The target was a PTS EIIB type-3 domain-containing protein from Erysipelotrichales.

Target sequence: MIKAILVCTQGMSTNIMKMKIEEAAKNDQKELDIQAVGLDELDTYLKGTDIVILGPQIKYAEKMIREQLDKVDSQILMMCMEPADFGLMRGTVVYQKMLDCLKQQ

Starting antibody Fv, numbered sequentially along each chain: VH: QVQLVQSGAEVKKPGASVKVSCKAFGYTSTYSLVHWVRQAPGQGLEWVGWILIASGDSKYAQKFQGRVTMTRDTSISTAYMELSRLRSDDTAVYYCARVPLTFDPELKTVWGQGTMVTVSS VL: DIQMTQSPSSVSASVGDRVTIACRASQDIYNFLNWYQQRPGKAPQLLIYAADNLESGVPSRFSGSGSGTDFTLTINSLQPEDFATYYCQQDVDEELTFGGGTKLEIK

Backbone model:
Amino acid sequence: MIKAILVCTQGMSTNIMKMKIEEAAKNDQKELDIQAVGLDELDTYLKGTDIVILGPQIKYAEKMIREQLDKVDSQILMMCMEPADFGLMRGTVVYQKMLDCLKQQ
Amino acid sequence: QVQLVQSGAEVKKPGASVKVSCKAFGYTSTYSLVHWVRQAPGQGLEWVGWILIASGDSKYAQKFQGRVTMTRDTSISTAYMELSRLRSDDTAVYYCARVPLTFDPELKTVWGQGTMVTVSS
Amino acid sequence: DIQMTQSPSSVSASVGDRVTIACRASQDIYNFLNWYQQRPGKAPQLLIYAADNLESGVPSRFSGSGSGTDFTLTINSLQPEDFATYYCQQDVDEELTFGGGTKLEIK
């Protein structure tokens, strides 16, 4: 089972993206636990997390988040969602990029 | 909701520096981004830079690189913008705008009231 | 750097009119386009984010459309309080860019 955190700000678009990623995992017959959180909640979810996916609205905090992850567990992976993928709701693309990131571990 | 209150108007001579403050009141979080935007009289909006409150990381528009410094003091919920080597075309109203980076739909971007900075001989 | 071009620079209209303001980006910004209203002597206020989403409390006579490089703000049935200056602004990268503004004046 893959444990992922999606860090974003806006609820409706973020929830739609989360659902599309979950759908892609289901279609790929993979178990995925993905939680959508804001930056203020991230720290409470980090333990046991495999990968953190940053929404475009959070890109300003990328450096700070990487430092935060390293304090908890330097093995936690991080990827930034491309603006096109979020804006066009490309859940399958984001899911595949997440898998690609996890393979390189 | 957050309210931003900026420091009062400033009159400066060319070559001086100015430091504008932007204090947040109400529910505040260090997980926020503060932009500084200025507007010369009769002109449009011009982005100066941003500062991430939690880390102090910042980025400045190329035009202001080397003349602007953005800082914050989280203990008093205040962001600062300092502009040095002032010249007459720096005359503008300077706004701060706070963007929450949280997953709370009740929190939205808020703007300060603006600070008039006048640079004249 | 991304350049934002607004047109027209000003428009005169009457209460009840429909007004359309255009914004063009120099490169693809997908849907990362915001619209602001600024009344004289006041700070800007966000109207629309992500191209077509109304900010909380904004009247439904405002609407946004477009994606990629071409965006439109439409005001249906203008009200007296709508006479202001309107700015588009991109946030696809870390360096914000505003359009030049469109002043909406009462005819």

None of these binders was made or tested; their structures and binding effects are all predictions.

The first design, VH F103L, was predicted to stabilize the complex. In CDR-H3, the phenylalanine had rested against target C8, T9, Q10, T14, V37 and G38. Leucine let go of Q10 and G38 but reached A36, so a smaller, branched hydrophobe may have fitted this patch better. Elsewhere, VL F32 met target Q57, VH Y31 left target M64, and VH D57 lost its salt bridge to target K63. This design became the baseline.

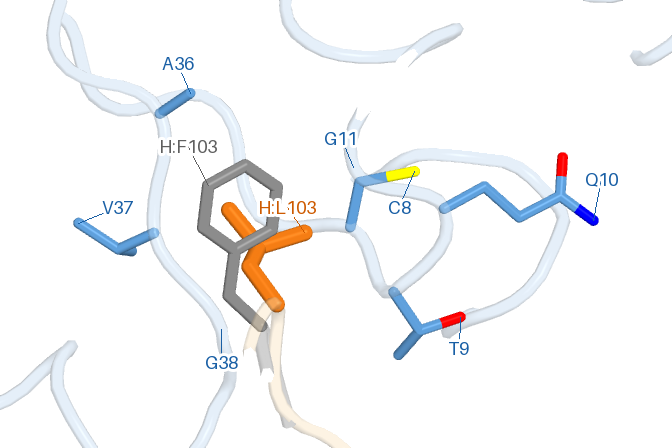
VH F103L near target C8, T9, A36 and V37, with the old side chain gray, the new one orange and the target blue. Here and below, any dashes link polar atoms that lie close in one sampled model; only those that persist from model to model count as bonds in the text.

VH D57E, in CDR-H2, left computed binding about where it was. Aspartate had only grazed target K63 and M64, and the longer glutamate only grazed Y60 and K63. The extra reach did not restore the salt bridge, and the baseline stood.

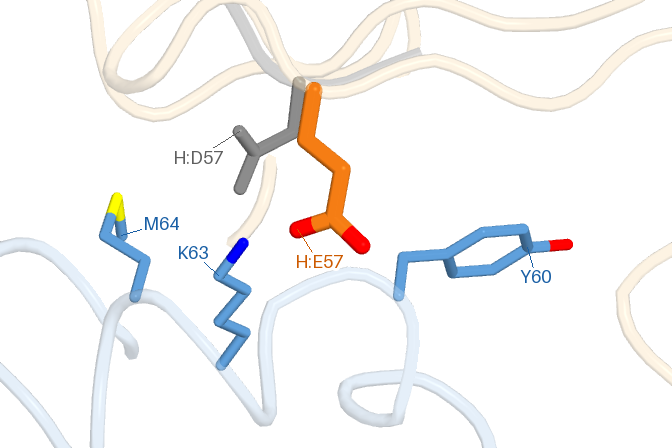
VH D57E beside target Y60, K63 and M64.

Reversing that charge with VH D57R was predicted to be harmless, though no help. Arginine lay against target K63, and VL F32 picked up target F86. Since either charge was tolerated beside the lysine, this position probably contributed little. Aspartate stayed.

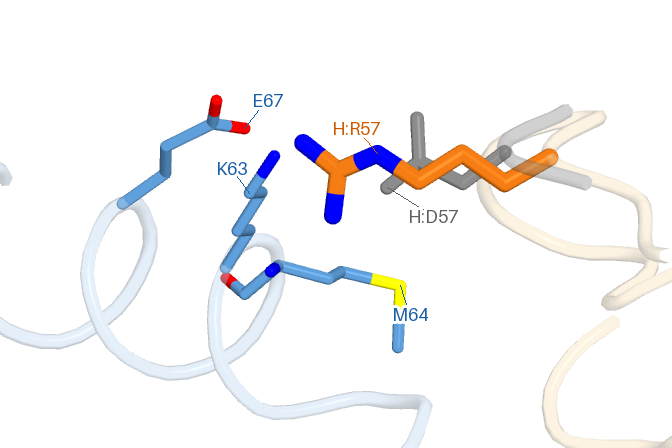
VH D57R with target K63, M64 and E67.

VH L52F, also in CDR-H2, was disfavored by the calculation. The ring kept leucine's contacts with target A61 and M64 and added L39 and Y60. Despite some gains elsewhere, VH A54 and S55 came away from target M64, and VH L101 from target I58. The added bulk may have displaced its neighbors.

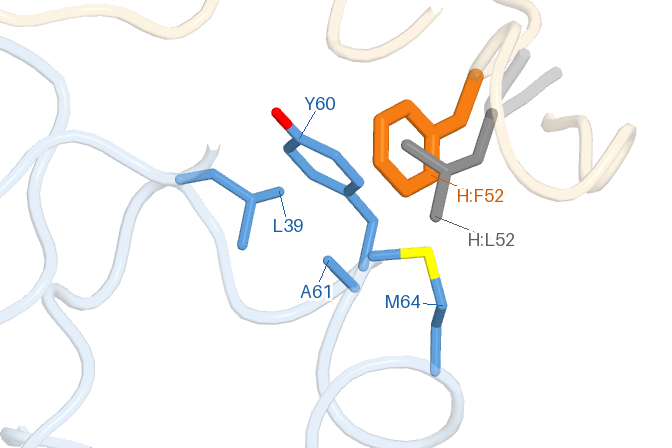
VH L52F among target L39, Y60, A61 and M64.

With VH Y31L, in CDR-H1, computed binding went down. Leucine touched target L39 and D40, as tyrosine had. However, VH L101 lost its backbone hydrogen bond to target L39, and VH L103 traded target A36 for G38. The tyrosine may therefore have helped to seat the adjacent CDR-H3 loop.

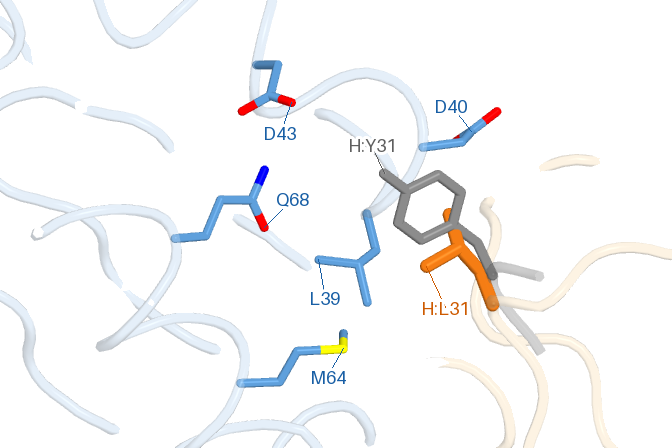
VH Y31L near target L39, D40 and M64.

The next design, VL F32L, was predicted to destabilize the complex. This CDR-L1 phenylalanine had spanned target P56, Q57 and P83, whereas leucine reached only P83. Aromatic faces stack well on proline rings, and the smaller side chain apparently could not cover the same surface.

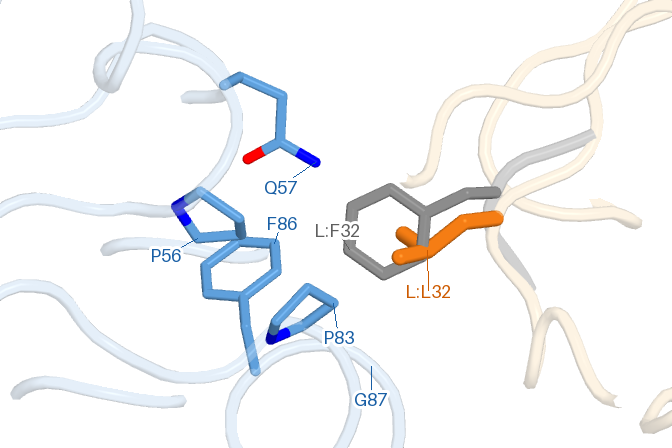
VL F32L facing target P56, Q57 and P83.

One residue earlier, VL N31T was predicted to be harmful. Asparagine had sat against target G87, which threonine scarcely reached, although VL F32 gained target F86. Glycine leaves the backbone exposed, and a short, branched side chain may have been poorly shaped to lie along it.

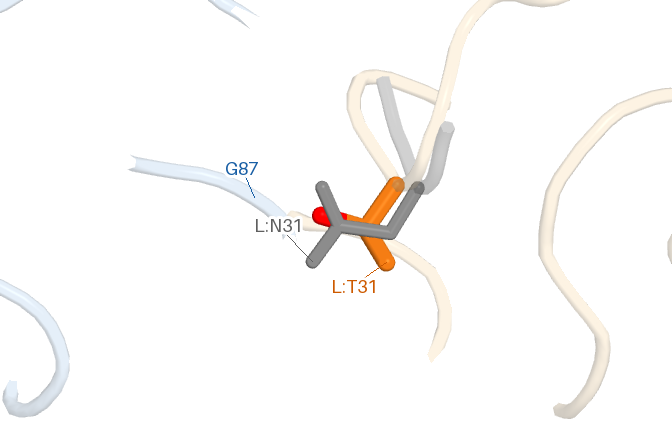
VL N31T next to target G87.

Computed binding fell steeply with VH Y31K + VH L103V + VL Y30L. In the baseline, VH Y31 had covered target L39 and D40, VH L103 the patch around target T9 and V37, and VL Y30 target P83 and A84. The new complex could not be modelled reliably, so there were no new contacts to interpret. Removing aromatic rings while shortening the leucine may have cost too much packing, but no single substitution could be blamed.

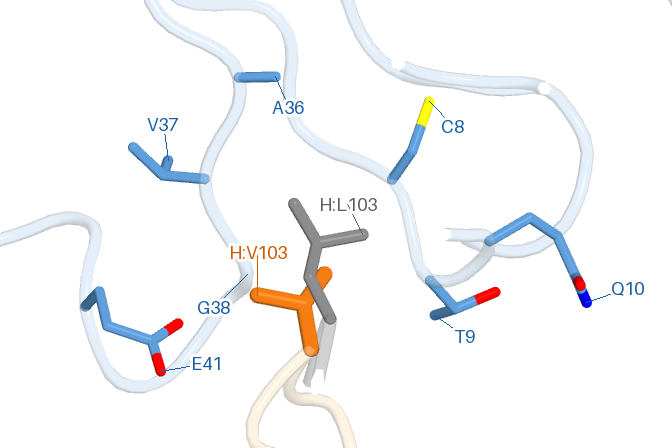
VH L103V, one of this design's substitutions, near target C8, T9, A36 and V37.

VH T102D, in CDR-H3, was strongly disfavored by the calculation. Threonine had leaned on target D40. Aspartate kept that contact but brought its own negative charge close to the target's, making repulsion the likely cause.

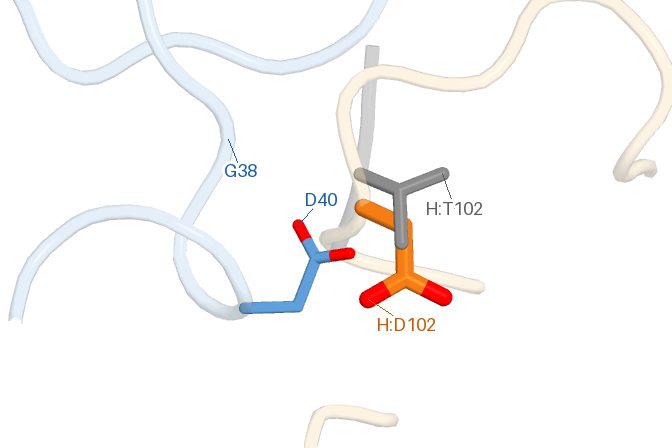
VH T102D beside target G38 and D40.

The combination VH S55G + VH L103V + VL F32L was predicted to destabilize the complex severely. VH S55 had touched target M64, VH L103 the target's T9 and V37 patch, and VL F32 target P56, Q57 and P83. Every substitution shrank a contacting side chain, and no dependable binding arrangement emerged. VL F32L had been disfavored alone, but VH S55G and L103V were never isolated, so their shares remained unknown.

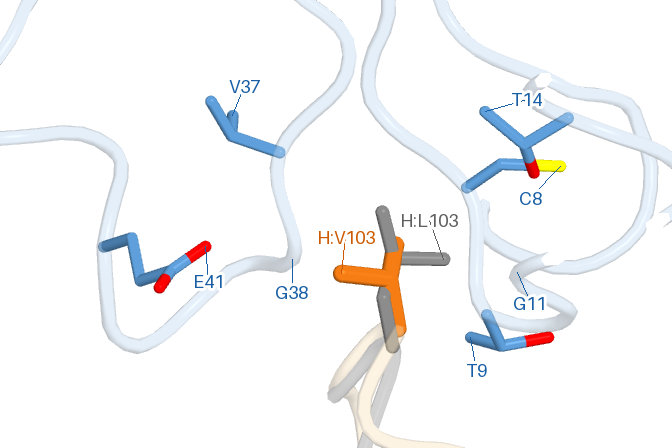
VH L103V, from this combination, with target T9, T14, V37 and G38.

With VL E94T, in CDR-L3, computed binding went up. Glutamate had contacted target Y60; threonine kept that contact and added target K59. The salt bridge from VH D57 to target K63 also returned, while VL F32 left target Q57. A compact, neutral side chain may have nestled better against the ring and the lysine's hydrocarbon stem. This substitution joined VH F103L in the baseline.

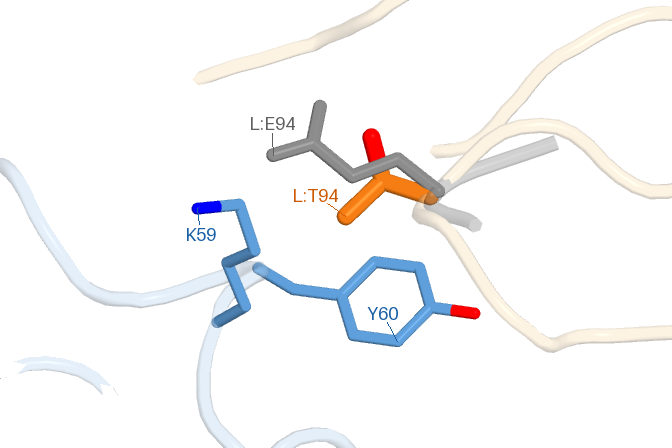
VL E94T against target K59 and Y60.

On that baseline, VL N31F was disfavored by the calculation. Asparagine by now only skimmed target G87, while phenylalanine reached S13, F86, G87 and M89. VH L52 and L101 gained target Y60, and VH L101 formed a backbone hydrogen bond to target D40. Yet VH T102 lost target D40 and VL F32 lost target P56. Those losses may have mattered, but the contacts did not clearly explain the result.

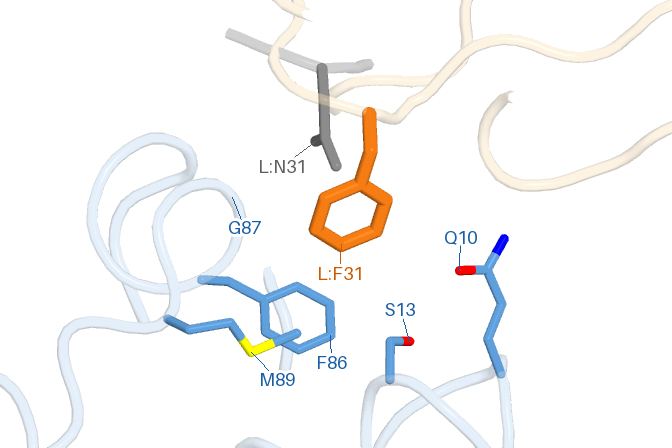
VL N31F among target S13, F86, G87 and M89.

VH Y31D was predicted to be very harmful. The antibody adopted a different pose, with this residue at target G87 instead of L39 and D40. Losing the ring and introducing an acid near target D40 plausibly made the original arrangement unfavorable.

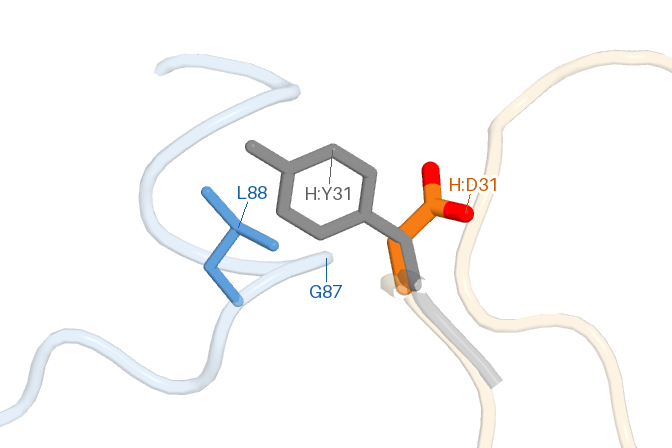
VH Y31D near target G87 and L88, with the old binder laid onto the new pose.

VH D57E, now in the presence of VL E94T, again made no appreciable difference to computed binding. Aspartate's salt bridge with target K63 gave way to simple contact from glutamate, suggesting that the bridge was worth little. The baseline was unchanged.

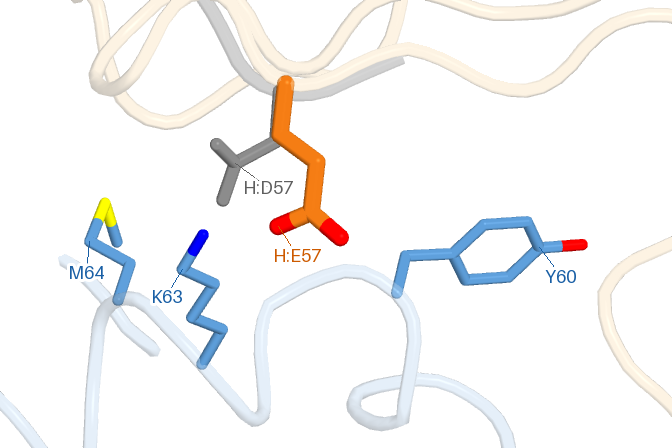
VH D57E with target Y60, K63 and M64.

The same exchange in CDR-L3, VL D93E, was predicted to be neutral. Both acids merely brushed target Y60, so the extra length found nothing new, and aspartate was retained.

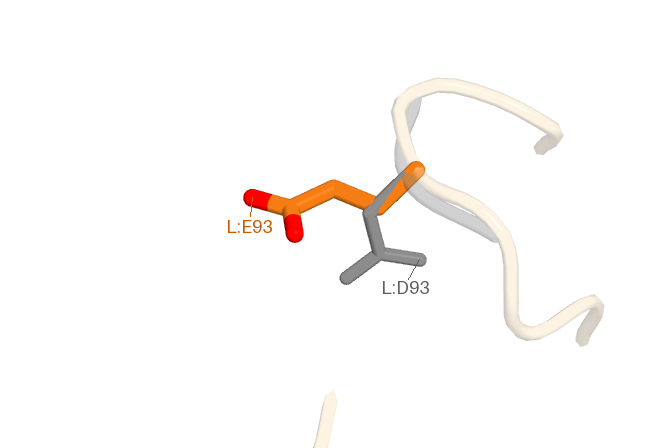
VL D93E, with no target residue close enough to draw.

VH L33V + VH D57E + VL N31F was favored by the calculation. In CDR-H1, VH V33 kept leucine's contact with target Y60, which also gained a hydrogen bond from VH H35 and packing from VH L101. VH E57 touched target K63 without the earlier salt bridge. VL F31 covered target F86, G87 and M89, where asparagine had hardly reached G87, and VL Y30 gained target G87 too.

The smaller valine may have let target Y60 settle closer, helping the interface accommodate the new ring. However, VH L33V was never tried alone, and the other substitutions had not helped singly, so the credit belonged to the combination, which was kept.

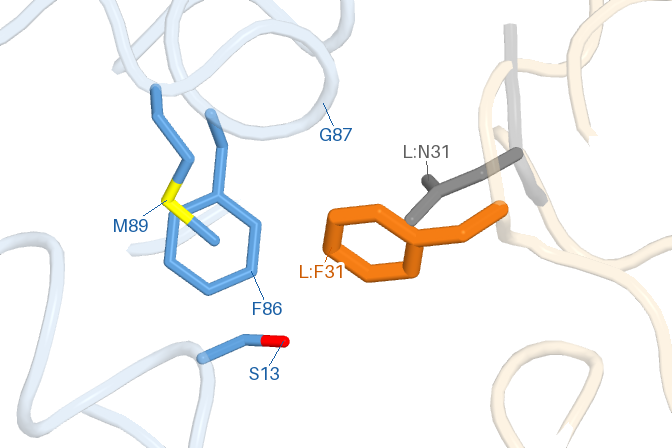
VL N31F, one substitution of this combination, near target S13, F86, G87 and M89.

That design was the best overall, carrying VH L33V + VH D57E + VH F103L + VL N31F + VL E94T. Its computed binding was far above that of the start, and its interface was modelled with confidence.

Final sequence: VH: QVQLVQSGAEVKKPGASVKVSCKAFGYTSTYSVVHWVRQAPGQGLEWVGWILIASGESKYAQKFQGRVTMTRDTSISTAYMELSRLRSDDTAVYYCARVPLTLDPELKTVWGQGTMVTVSS VL: DIQMTQSPSSVSASVGDRVTIACRASQDIYFFLNWYQQRPGKAPQLLIYAADNLESGVPSRFSGSGSGTDFTLTINSLQPEDFATYYCQQDVDTELTFGGGTKLEIK

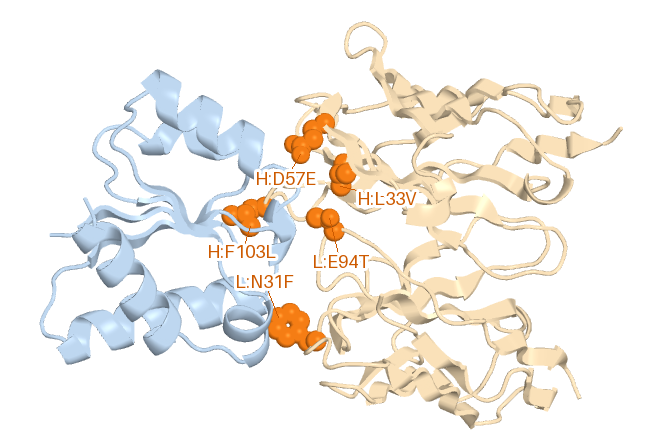
The whole final complex, with the target pale blue, the binder pale orange and the side chains that differ from the start as orange spheres.

Taken together, the predictions favored closely fitted hydrophobic and aromatic contacts. Target Y60 was surrounded by VH V33, H35, W50 and L101, along with a small, neutral VL T94, while VL D93 formed a salt bridge with target K59. Leucine was preferred to phenylalanine both at VH 103, against target T9 and V37, and at VH 52, against target A61 and M64. Rings were preferred at VH 31, over target L39 and D40, and at VL 32, over target P56 and P83. Phenylalanine at VL 31 was favored only alongside VH V33 and E57.

The calculations argued against acids near target D40, whether at VH 31 or VH 102, and against shrinking several contacting side chains at once. They were largely indifferent to the charge at VH 57, and they did not reliably reward a larger side chain simply for touching more of the target.